# Substitutions in a nanobody against an Asp23/Gls24 family protein

The target is an Asp23/Gls24 family envelope stress response protein from Microbispora.

Target sequence: MSLPAERGTTTISERALTKIVERVVGEEEHVTEPPHVSASLSGMVAAVRCDVTIRYPSPVPRVADEIRERVRRRVRELTGVAVENVDIEVVGLVPEQRSGDERRRRPV

Starting nanobody, numbered sequentially along the chain: QLQLVESGGGLVQAGGSMRLSCAASGSFTNYIYGWHRQAPGKQRELVAAVLSSSILYDDSVKGRFTISRDNTKNTVYLQMNSLKVEDTAVYYCARIADVYTDDDYWGQGTQVTVSS

In silico complex, binder last:
Amino acid sequence: MSLPAERGTTTISERALTKIVERVVGEEEHVTEPPHVSASLSGMVAAVRCDVTIRYPSPVPRVADEIRERVRRRVRELTGVAVENVDIEVVGLVPEQRSGDERRRRPV
Amino acid sequence: QLQLVESGGGLVQAGGSMRLSCAASGSFTNYIYGWHRQAPGKQRELVAAVLSSSILYDDSVKGRFTISRDNTKNTVYLQMNSLKVEDTAVYYCARIADVYTDDDYWGQGTQVTVSS
């Protein structure tokens, strides 16, 4: 009997936005671990911070620019939200692993 | 354009300590800086790397070596303690990949010799 006033309006939560950004950033091949993402959303505009762990060696400025662009594009495509700021913090470096062996060997 | 100048190498007895410095000209922040070393007849290998507060050490030096950086002096340091004869090598400072050229930049190297 009652109709919601916002049936034709869609809003995304900050948690849902965070999960989307985590997936998008995690698709980047230089990112070696699931990122930690926090977002603040006001209407259809967001600011995002990503704490990432990156493979060594990597061209970090180029990788960060590519992540920022992909996050802006993919979030707009999936949600309609405009991400004004993507702040990338590298919180870890992991050495490139050898082919065929995922575990790091230790001396002695 | 970018220059990396290593200093601080020399001769030291096993068990001793030494600090290497790498002064960078040009852009300093937002790049990975690292120390690599090459012993005679061996390939150049990673020793330690730093980006902002993120640090990576090769297992062979963990607990003995400390990498740090001073952004006000555009300088990267490698403090080497409990030195072993196996640490004898030419040590190179590197900045990994320039955004505009995708080139790594390497210093000329500084010799570290550890005597028994």
């Amino acid at each position: 009997m009652s109709l919601p006033a916002e049936r034709g309006t869609t809003t995304i939560s900050e948690r849902a936005l965070t999960k989307i950004v985590e997936r998008v950033v995690g698709e980047e091949e230089h990112v070696t671990e699931p990122p930690h993402v926090s977002a603040s959303l006001s209407g259809m505009v967001a600011a995002v911070r990503c704490d990432v762990t990156i493979r060594y060696p990597s061209p970090v400025p180029r990788v960060a620019d590519e992540i920022r662009e992909r996050v802006r594009r993919r979030v707009r495509e999936l949600t309609g939200v405009a991400v004004e700021n993507v702040d990338i913090e590298v919180v870890g470096l992991v050495p490139e692993q050898r082919s065929g062996d995922e575990r790091r060997r230790r001396p002695v | 354009q970018l220059q990396l100048v290593e200093s601080g190498g020399g001769l030291v007895q096993a068990g001793g300590s030494m600090r290497l410095s790498c002064a960078a000209s040009g852009s300093f922040t937002n790049y990975i800086y690292g120390w690599h070393r090459q012993a005679p007849g061996k390939q150049r290998e990673l020793v330690a790397a730093v980006l902002s507060s993120s640090i990576l050490y090769d297992d062979s030096v963990k607990g003995r070596f400390t990498i740090s950086r001073d952004n006000t002096k555009n300088t990267v340091y490698l403090q080497m303690n409990s030195l072993k004869v196996e640490d004898t090598a030419v040590y190179y400072c590197a900045r990994i990949a320039d955004v505009y050229t995708d080139d790594d930049y390497w210093g000329q190297g500084t010799q570290v010799t550890v005597s028994s």

Every structure and every effect on binding described here is computed, not measured.

## Variant 1

Q: In the starting binder, I32 in CDR1 rests against target Y56 and V60, and I96 in CDR3 against target Y56 and P57. What comes of I to R at position 32 together with I to L at position 96?

A: The variant is predicted to bind worse, so the start remains the running best. No reliable bound structure emerges. Burying a charged arginine among nonpolar groups may be costly, though the leucine could also contribute.

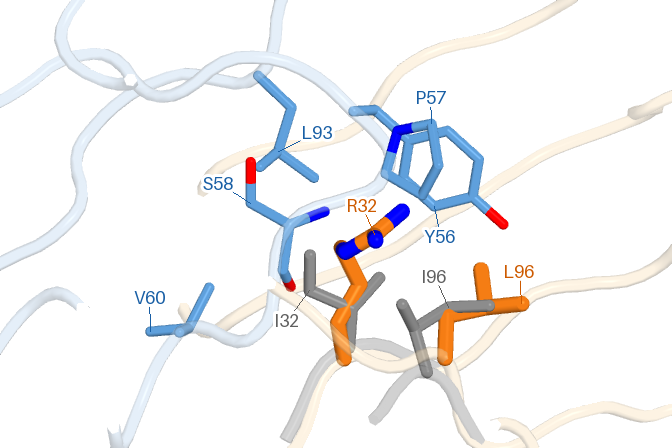
I to R at position 32 and I to L at position 96, laid onto the earlier pose near target Y56, P57 and V60, with old side chains gray, new ones orange and target residues blue. Here and below, any dashes link polar atoms that lie close in one sampled model; the text counts only contacts that most of the models share.

## Variant 2

Q: Binder I32 contacts target Y56 and V60, while binder V50 in CDR2 only grazes target L93. How does the design fare with I to P at position 32 and V to T at position 50?

A: The pair is predicted to diminish binding and is dropped. Its placement on the target is uncertain. Proline restricts the backbone and lacks an amide hydrogen, so it may distort CDR1, but its effect cannot be separated from the threonine's.

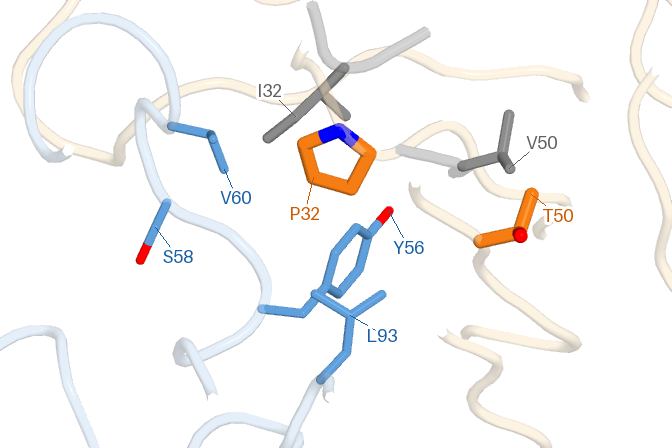
I to P at position 32 and V to T at position 50, with target Y56, V60 and L93.

## Variant 3

Q: Binder Y31 lies against target P61, and binder Y57 has no lasting contact with the target. What follows from Y to S at position 31 and Y to L at position 57?

A: This design is predicted to bind worse than the start, and its contacts cannot be assigned with confidence. Serine may be too small to replace a ring against proline, or the leucine may unsettle CDR2.

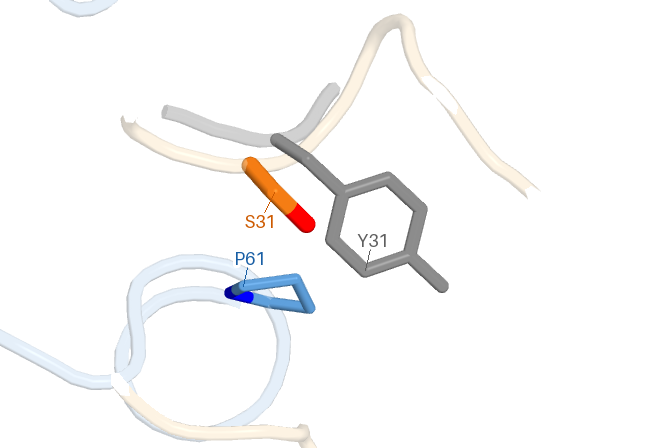
Y to S at position 31, beside target P61.

## Variant 4

Q: In the binder's CDR3, V99 leans on target P61. What does V to G at position 99 do?

A: It is predicted to boost binding greatly, and the variant becomes the running best. The backbone of binder G99 forms a hydrogen bond with target R62. Neighboring D98 now meets target P61 and makes a backbone-to-backbone hydrogen bond with R62. Binder S54 also gains contact with target V91, while binder A97 loses its packing against target P59. Glycine allows backbone angles that valine resists, which probably lets the loop settle close enough to make these bonds.

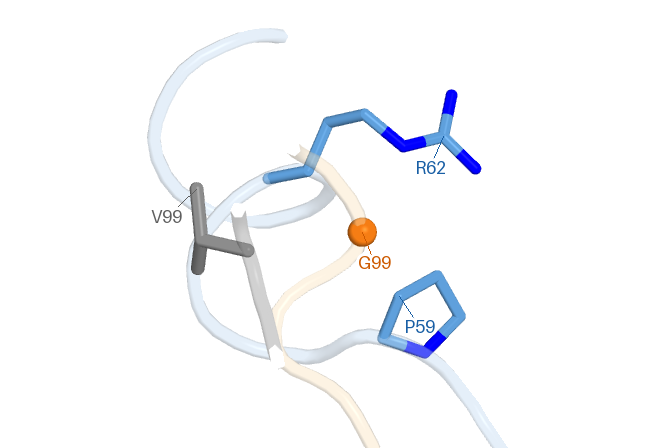
V to G at position 99, with the old binder laid onto the new pose near target P59 and R62.

## Variant 5

Q: In the running best, binder L56 touches target Y56, L93 and P95, while binder Y100 lies along target R62 and hydrogen-bonds to target D65. What happens with L to H at position 56 and Y to R at position 100?

A: Together they are predicted to diminish binding, and neither is kept. Of the leucine's partners, H56 retains only P95, and R100 finds no stable partner. Binder D98 loses its hold on target P61 and R62, although binder L51 and A97 gain contacts. The tyrosine may have been steadying CDR3, but either substitution could be responsible.

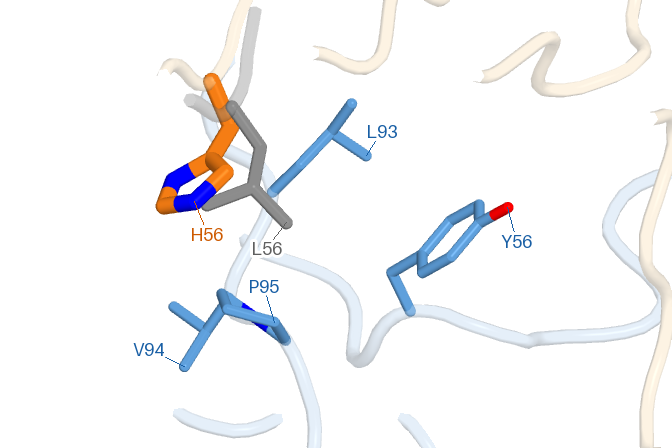
L to H at position 56, with target Y56, L93, V94 and P95.

## Variant 6

Q: Binder G34 in CDR1 just brushes target Y56. What is the effect of G to I at position 34?

A: The variant is predicted to bind far worse and is set aside. No dependable pose is found. A likely explanation is that the absence of a side chain leaves room for target Y56, and a branched isoleucine takes that room away.

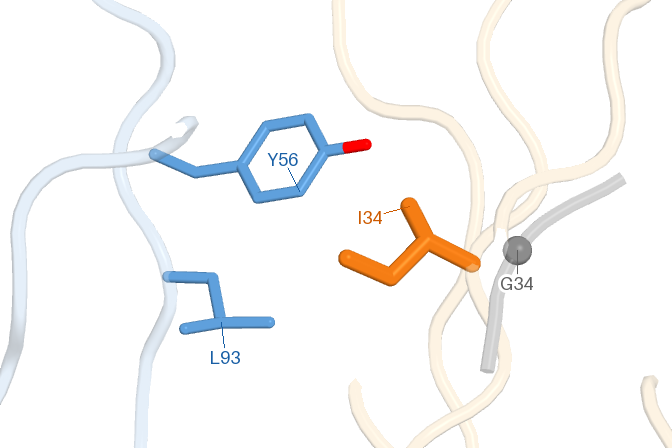
G to I at position 34, near target Y56 and L93.

## Variant 7

Q: Binder G34 sits at the edge of target Y56, and binder A97 skims target S58, P59 and V60. What if G to I at position 34 comes with A to G at position 97?

A: This combination is also predicted to bind far worse, again without a trustworthy pose, and the running best stands. The isoleucine is enough for a large loss by itself, and any flexibility the glycine adds to CDR3 does not appear to compensate.

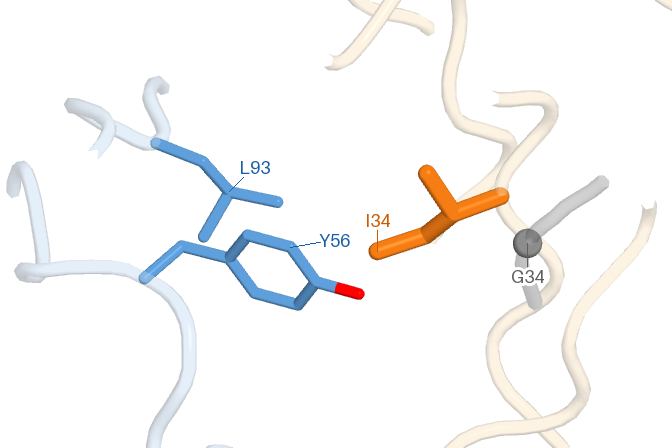
G to I at position 34 in this variant, with target Y56 and L93.

## Variant 8

Q: Binder N30 lightly touches target V60 and P61, and binder G99 bonds through its backbone to target R62. How do N to F at position 30 and G to E at position 99 play out?

A: They are predicted to diminish binding and are not carried forward. The binder shifts, with F30 against target P61, A97 against target P59 and E99 close to target D65. Binder D98 loses its contacts with target P61 and R62, and binder Y100 comes off R62. Repulsion between the two acidic side chains, along with the loss of glycine's flexibility, is a plausible cause.

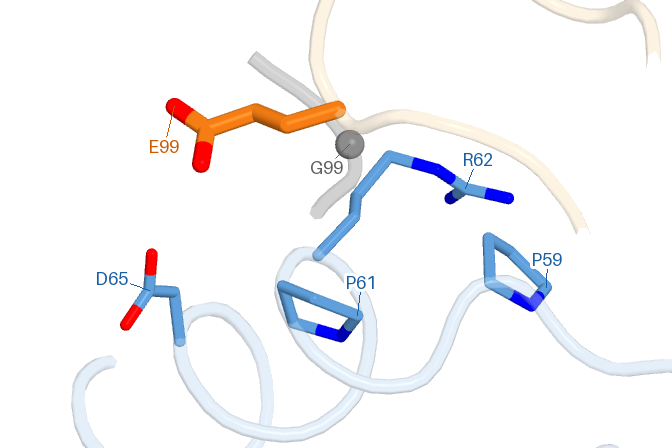
G to E at position 99, with target P59, P61, R62 and D65.

## Variant 9

Q: Binder N30 makes only glancing contact with target V60 and P61, whereas binder Y100 engages target R62 and D65. Where do N to V at position 30 and Y to H at position 100 lead?

A: The result is predicted to bind far worse and is discarded. V30 reaches target P61, but H100 makes no consistent contact. Binder D98 trades target P61 for P59 and loses its backbone bond to target R62. Histidine may be too short to span R62 and D65 as tyrosine does, though the valine's share is unknown.

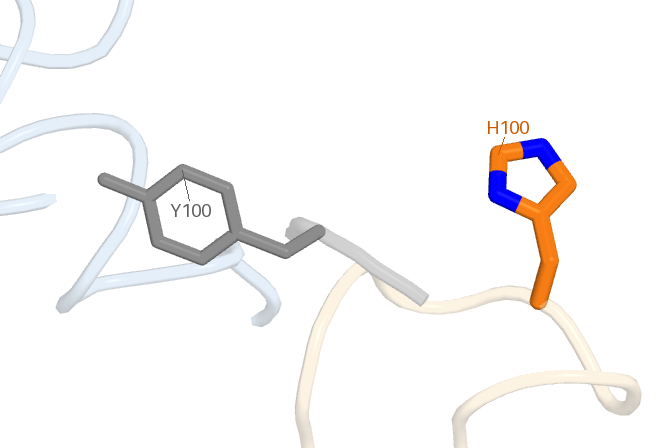
Y to H at position 100, with the old binder laid onto the new pose and no target residue near enough to draw.

## Variant 10

Q: Binder L51 in CDR2 sits against target V60 and V90, and binder A97 grazes target S58, P59 and V60. What results from L to W at position 51 and A to S at position 97?

A: The variant is predicted to bind better, and both substitutions join G99 in the running best. W51 keeps the leucine's partners and extends to target P61 and L93, while S97 touches as lightly as alanine did. Fuller coverage of this nonpolar patch by the broad indole ring is the likelier reason, although tryptophan is not tested alone.

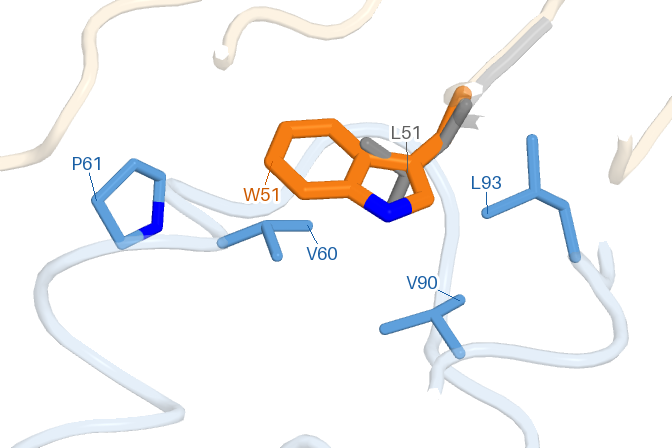
L to W at position 51, among target V60, P61, V90 and L93.

## Variant 11

Q: Binder I32 has been in contact with target Y56 and V60, and binder I96 with target Y56 and P57. What about I to M at position 32 with I to V at position 96?

A: The pair is predicted to boost binding and is carried forward. M32 now lies against target Y56 and P57, and V96 keeps both while adding target S58. Binder S54 loses contact with target V91. A flexible methionine and a smaller valine may fit around the target tyrosine more comfortably while keeping its surroundings nonpolar.

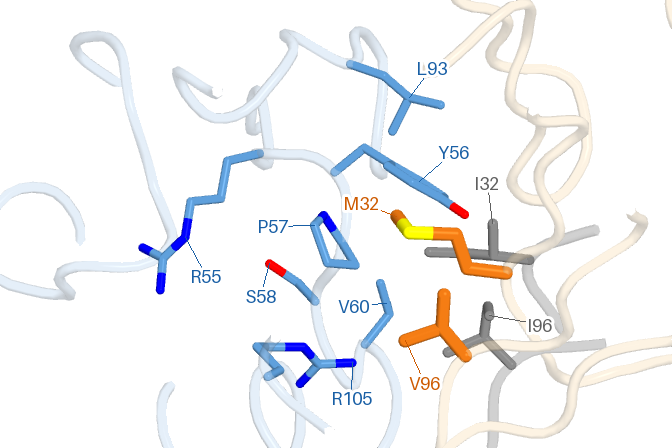
I to M at position 32 and I to V at position 96, with target Y56, P57, S58 and V60.

## Variant 12

Q: Binder D98 rests on target P61, and its backbone pairs with that of target R62. How does the design respond to D to W at position 98?

A: The substitution is predicted to diminish binding sharply, so aspartate stays. The binder can no longer be placed with confidence. Tryptophan is probably too bulky for a spot where the two backbones approach so closely.

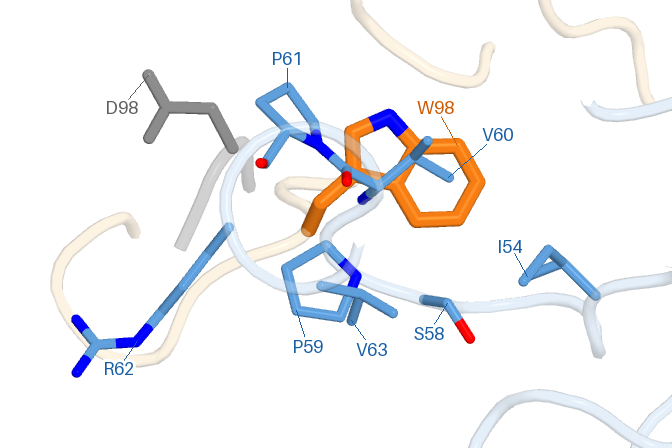
D to W at position 98, laid onto the earlier pose near target P59, V60, P61 and R62.

## Variant 13

Q: Binder L56 now contacts target L93, V94 and P95. What does L to K at position 56 bring?

A: The variant is predicted to bind about as well as the running best, which keeps its leucine. K56 still meets target L93 and P95. Binder L46 gains contact with target P95, and binder W51 loses target L93. Lysine's hydrocarbon stem can presumably stand in for leucine while its charged tip stays in water.

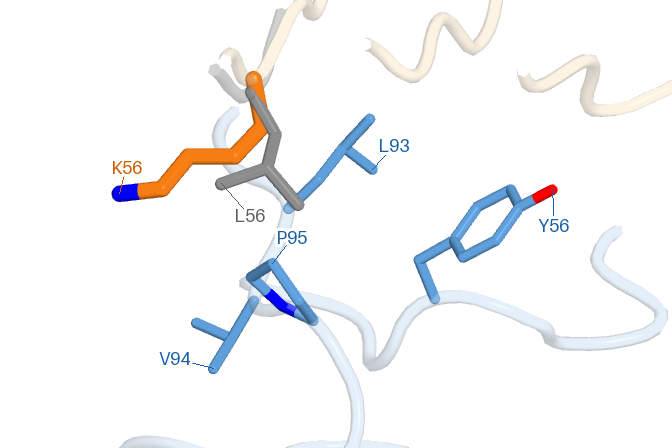
L to K at position 56, with target Y56, L93, V94 and P95.

## Variant 14

Q: Binder I55 only brushes target L93, while binder L56 covers target L93, V94 and P95. What comes of I to R at position 55 and L to Y at position 56?

A: Predicted binding is essentially unchanged, and neither is adopted. R55 remains at the fringe of target L93, and the binder's new tyrosine lies against target L93 and P95. This edge of the interface seems to accept quite different side chains.

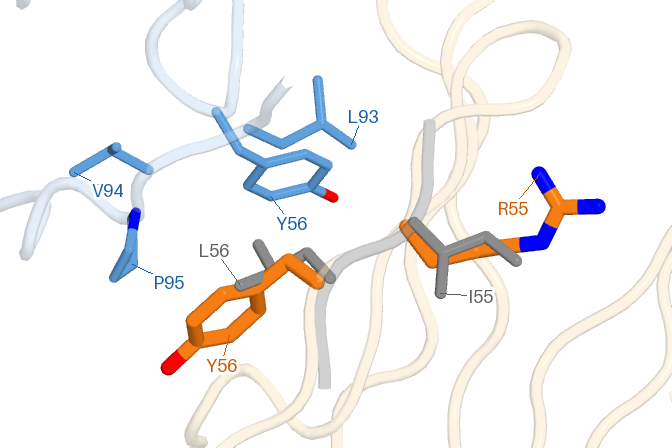
I to R at position 55 and L to Y at position 56, with target L93, V94 and P95.

## Variant 15

Q: Binder M32 touches target Y56 and P57, and binder D98 touches target P61 and bonds to the backbone of target R62. What is the effect of M to I at position 32 with D to N at position 98?

A: This variant is predicted to bind worse, leaving the running best in place. I32 contacts target Y56 and V60, N98 keeps the aspartate's contacts, and the packing of binder S54 moves from target V90 to G92. Methionine's fit or aspartate's charge near target R62 may matter, but the contacts do not settle which.

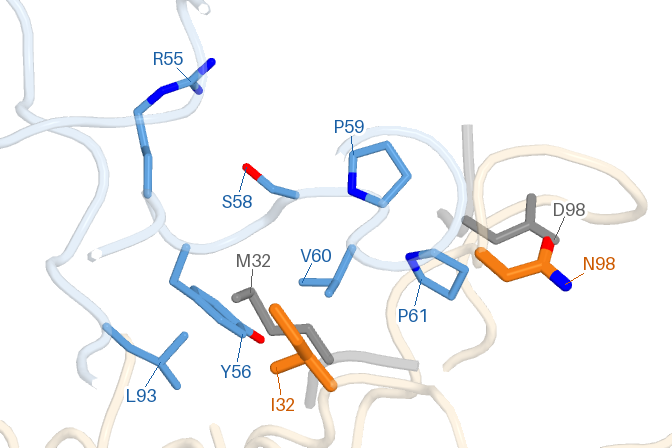
M to I at position 32 and D to N at position 98, with target Y56, V60 and P61.

## Variant 16

Q: Binder A49 sits against target Y56, and the backbone of binder G99 bonds to target R62. How does the design fare with A to Y at position 49 and G to M at position 99?

A: It is predicted to bind far worse, and both are dropped. No convincing bound arrangement appears. Each substitution puts a large side chain where a very small residue lies close to the target, so crowding at either site is plausible.

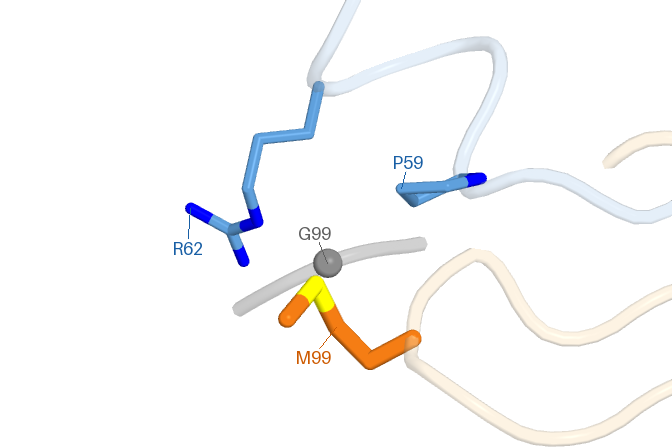
G to M at position 99, near target P59 and R62.

## Variant 17

Q: Binder W51 spans target V60, P61, V90 and L93. Binder S54 touches target V90 and L93 and hydrogen-bonds to the V90 backbone. What follows from W to F at position 51 and S to W at position 54?

A: These substitutions are predicted to diminish binding greatly and are not kept. F51 reaches only target V60 and V90. W54 retains a bond to the V90 backbone but lies along target V90, V91 and G92, away from L93. Binder M32 picks up target S58 and L93. Reduced cover of the nonpolar patch and added bulk against the target strand may both contribute.

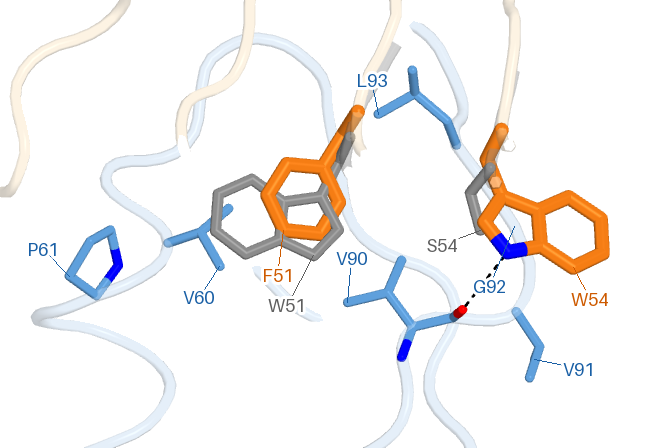
W to F at position 51 and S to W at position 54, with target V60, P61 and V90 through L93.

## Variant 18

Q: Binder D98 holds target P61 and the backbone of target R62, while binder D104 has no regular partner on the target. What happens with D to E at position 98 and D to N at position 104?

A: The variant is predicted to bind worse and is set aside. E98 only skims target P59 and R62, and N104 grazes target P57. Binder G99 loses its bond to R62. Binder Y100 exchanges its bond to target D65 for one to target E66 and meets target H30 and V63. The longer glutamate may push CDR3 out of register, though it is not tested alone.

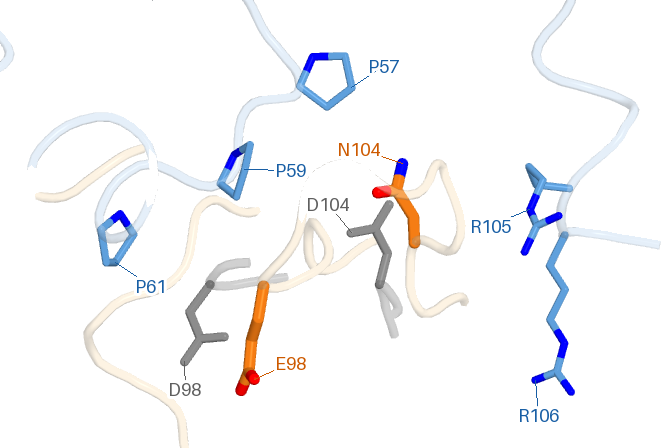
D to E at position 98 and D to N at position 104, with target P57, P59 and P61.

## Variant 19

Q: Binder S54 lies against target V90 and L93, with a hydrogen bond to the V90 backbone. What does S to Y at position 54 do?

A: It is predicted to diminish binding, so serine stays. Y54 rests on target V90 and V91 but loses both the hydrogen bond and the L93 contact. A small side chain probably tucks against this strand in a way that a large ring cannot.

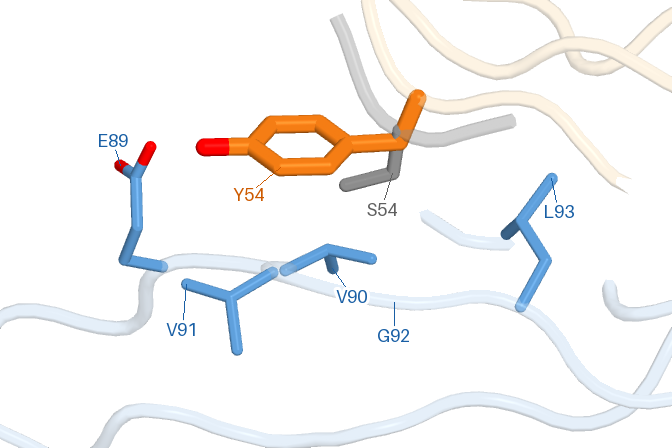
S to Y at position 54, along target E89 through L93.

## The final design

The best design overall is variant 11, which is predicted to bind far better than the start. It carries I to M at position 32, L to W at position 51, I to V at position 96, A to S at position 97 and V to G at position 99.

Final sequence: QLQLVESGGGLVQAGGSMRLSCAASGSFTNYMYGWHRQAPGKQRELVAAVWSSSILYDDSVKGRFTISRDNTKNTVYLQMNSLKVEDTAVYYCARVSDGYTDDDYWGQGTQVTVSS

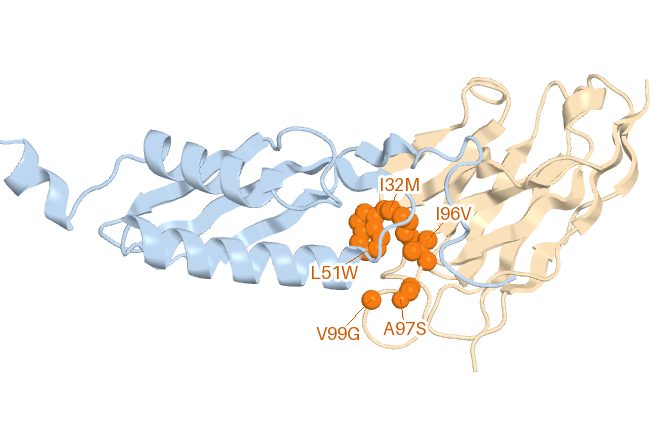
The whole final complex, with the target pale blue, the binder pale orange and side chains that differ from the start as orange spheres.

## What this target wants from a binder

The predictions favor a snug, mostly nonpolar pocket around target Y56, formed by binder M32, L46, A49 and V96, with a hydrogen bond from binder H36. They favor glycine over isoleucine at position 34. Arginine or proline at 32 and tyrosine at 49 also look unwelcome, although each appears only alongside another substitution.

In CDR2, the predictions favor a broad aromatic side chain at 51, with tryptophan covering target V60, P61, V90 and L93, and a small hydrogen-bonding serine at 54 rather than a large ring. Binder position 56 is more permissive, accepting leucine, lysine or tyrosine against target L93 and P95.

In CDR3, they favor glycine at 99 and aspartate at 98, whose backbones bond to target R62, and tyrosine at 100 to reach target D65. What they suggest avoiding here is extra bulk at 98 or 99, a negative charge beside target D65, and the loss of that tyrosine.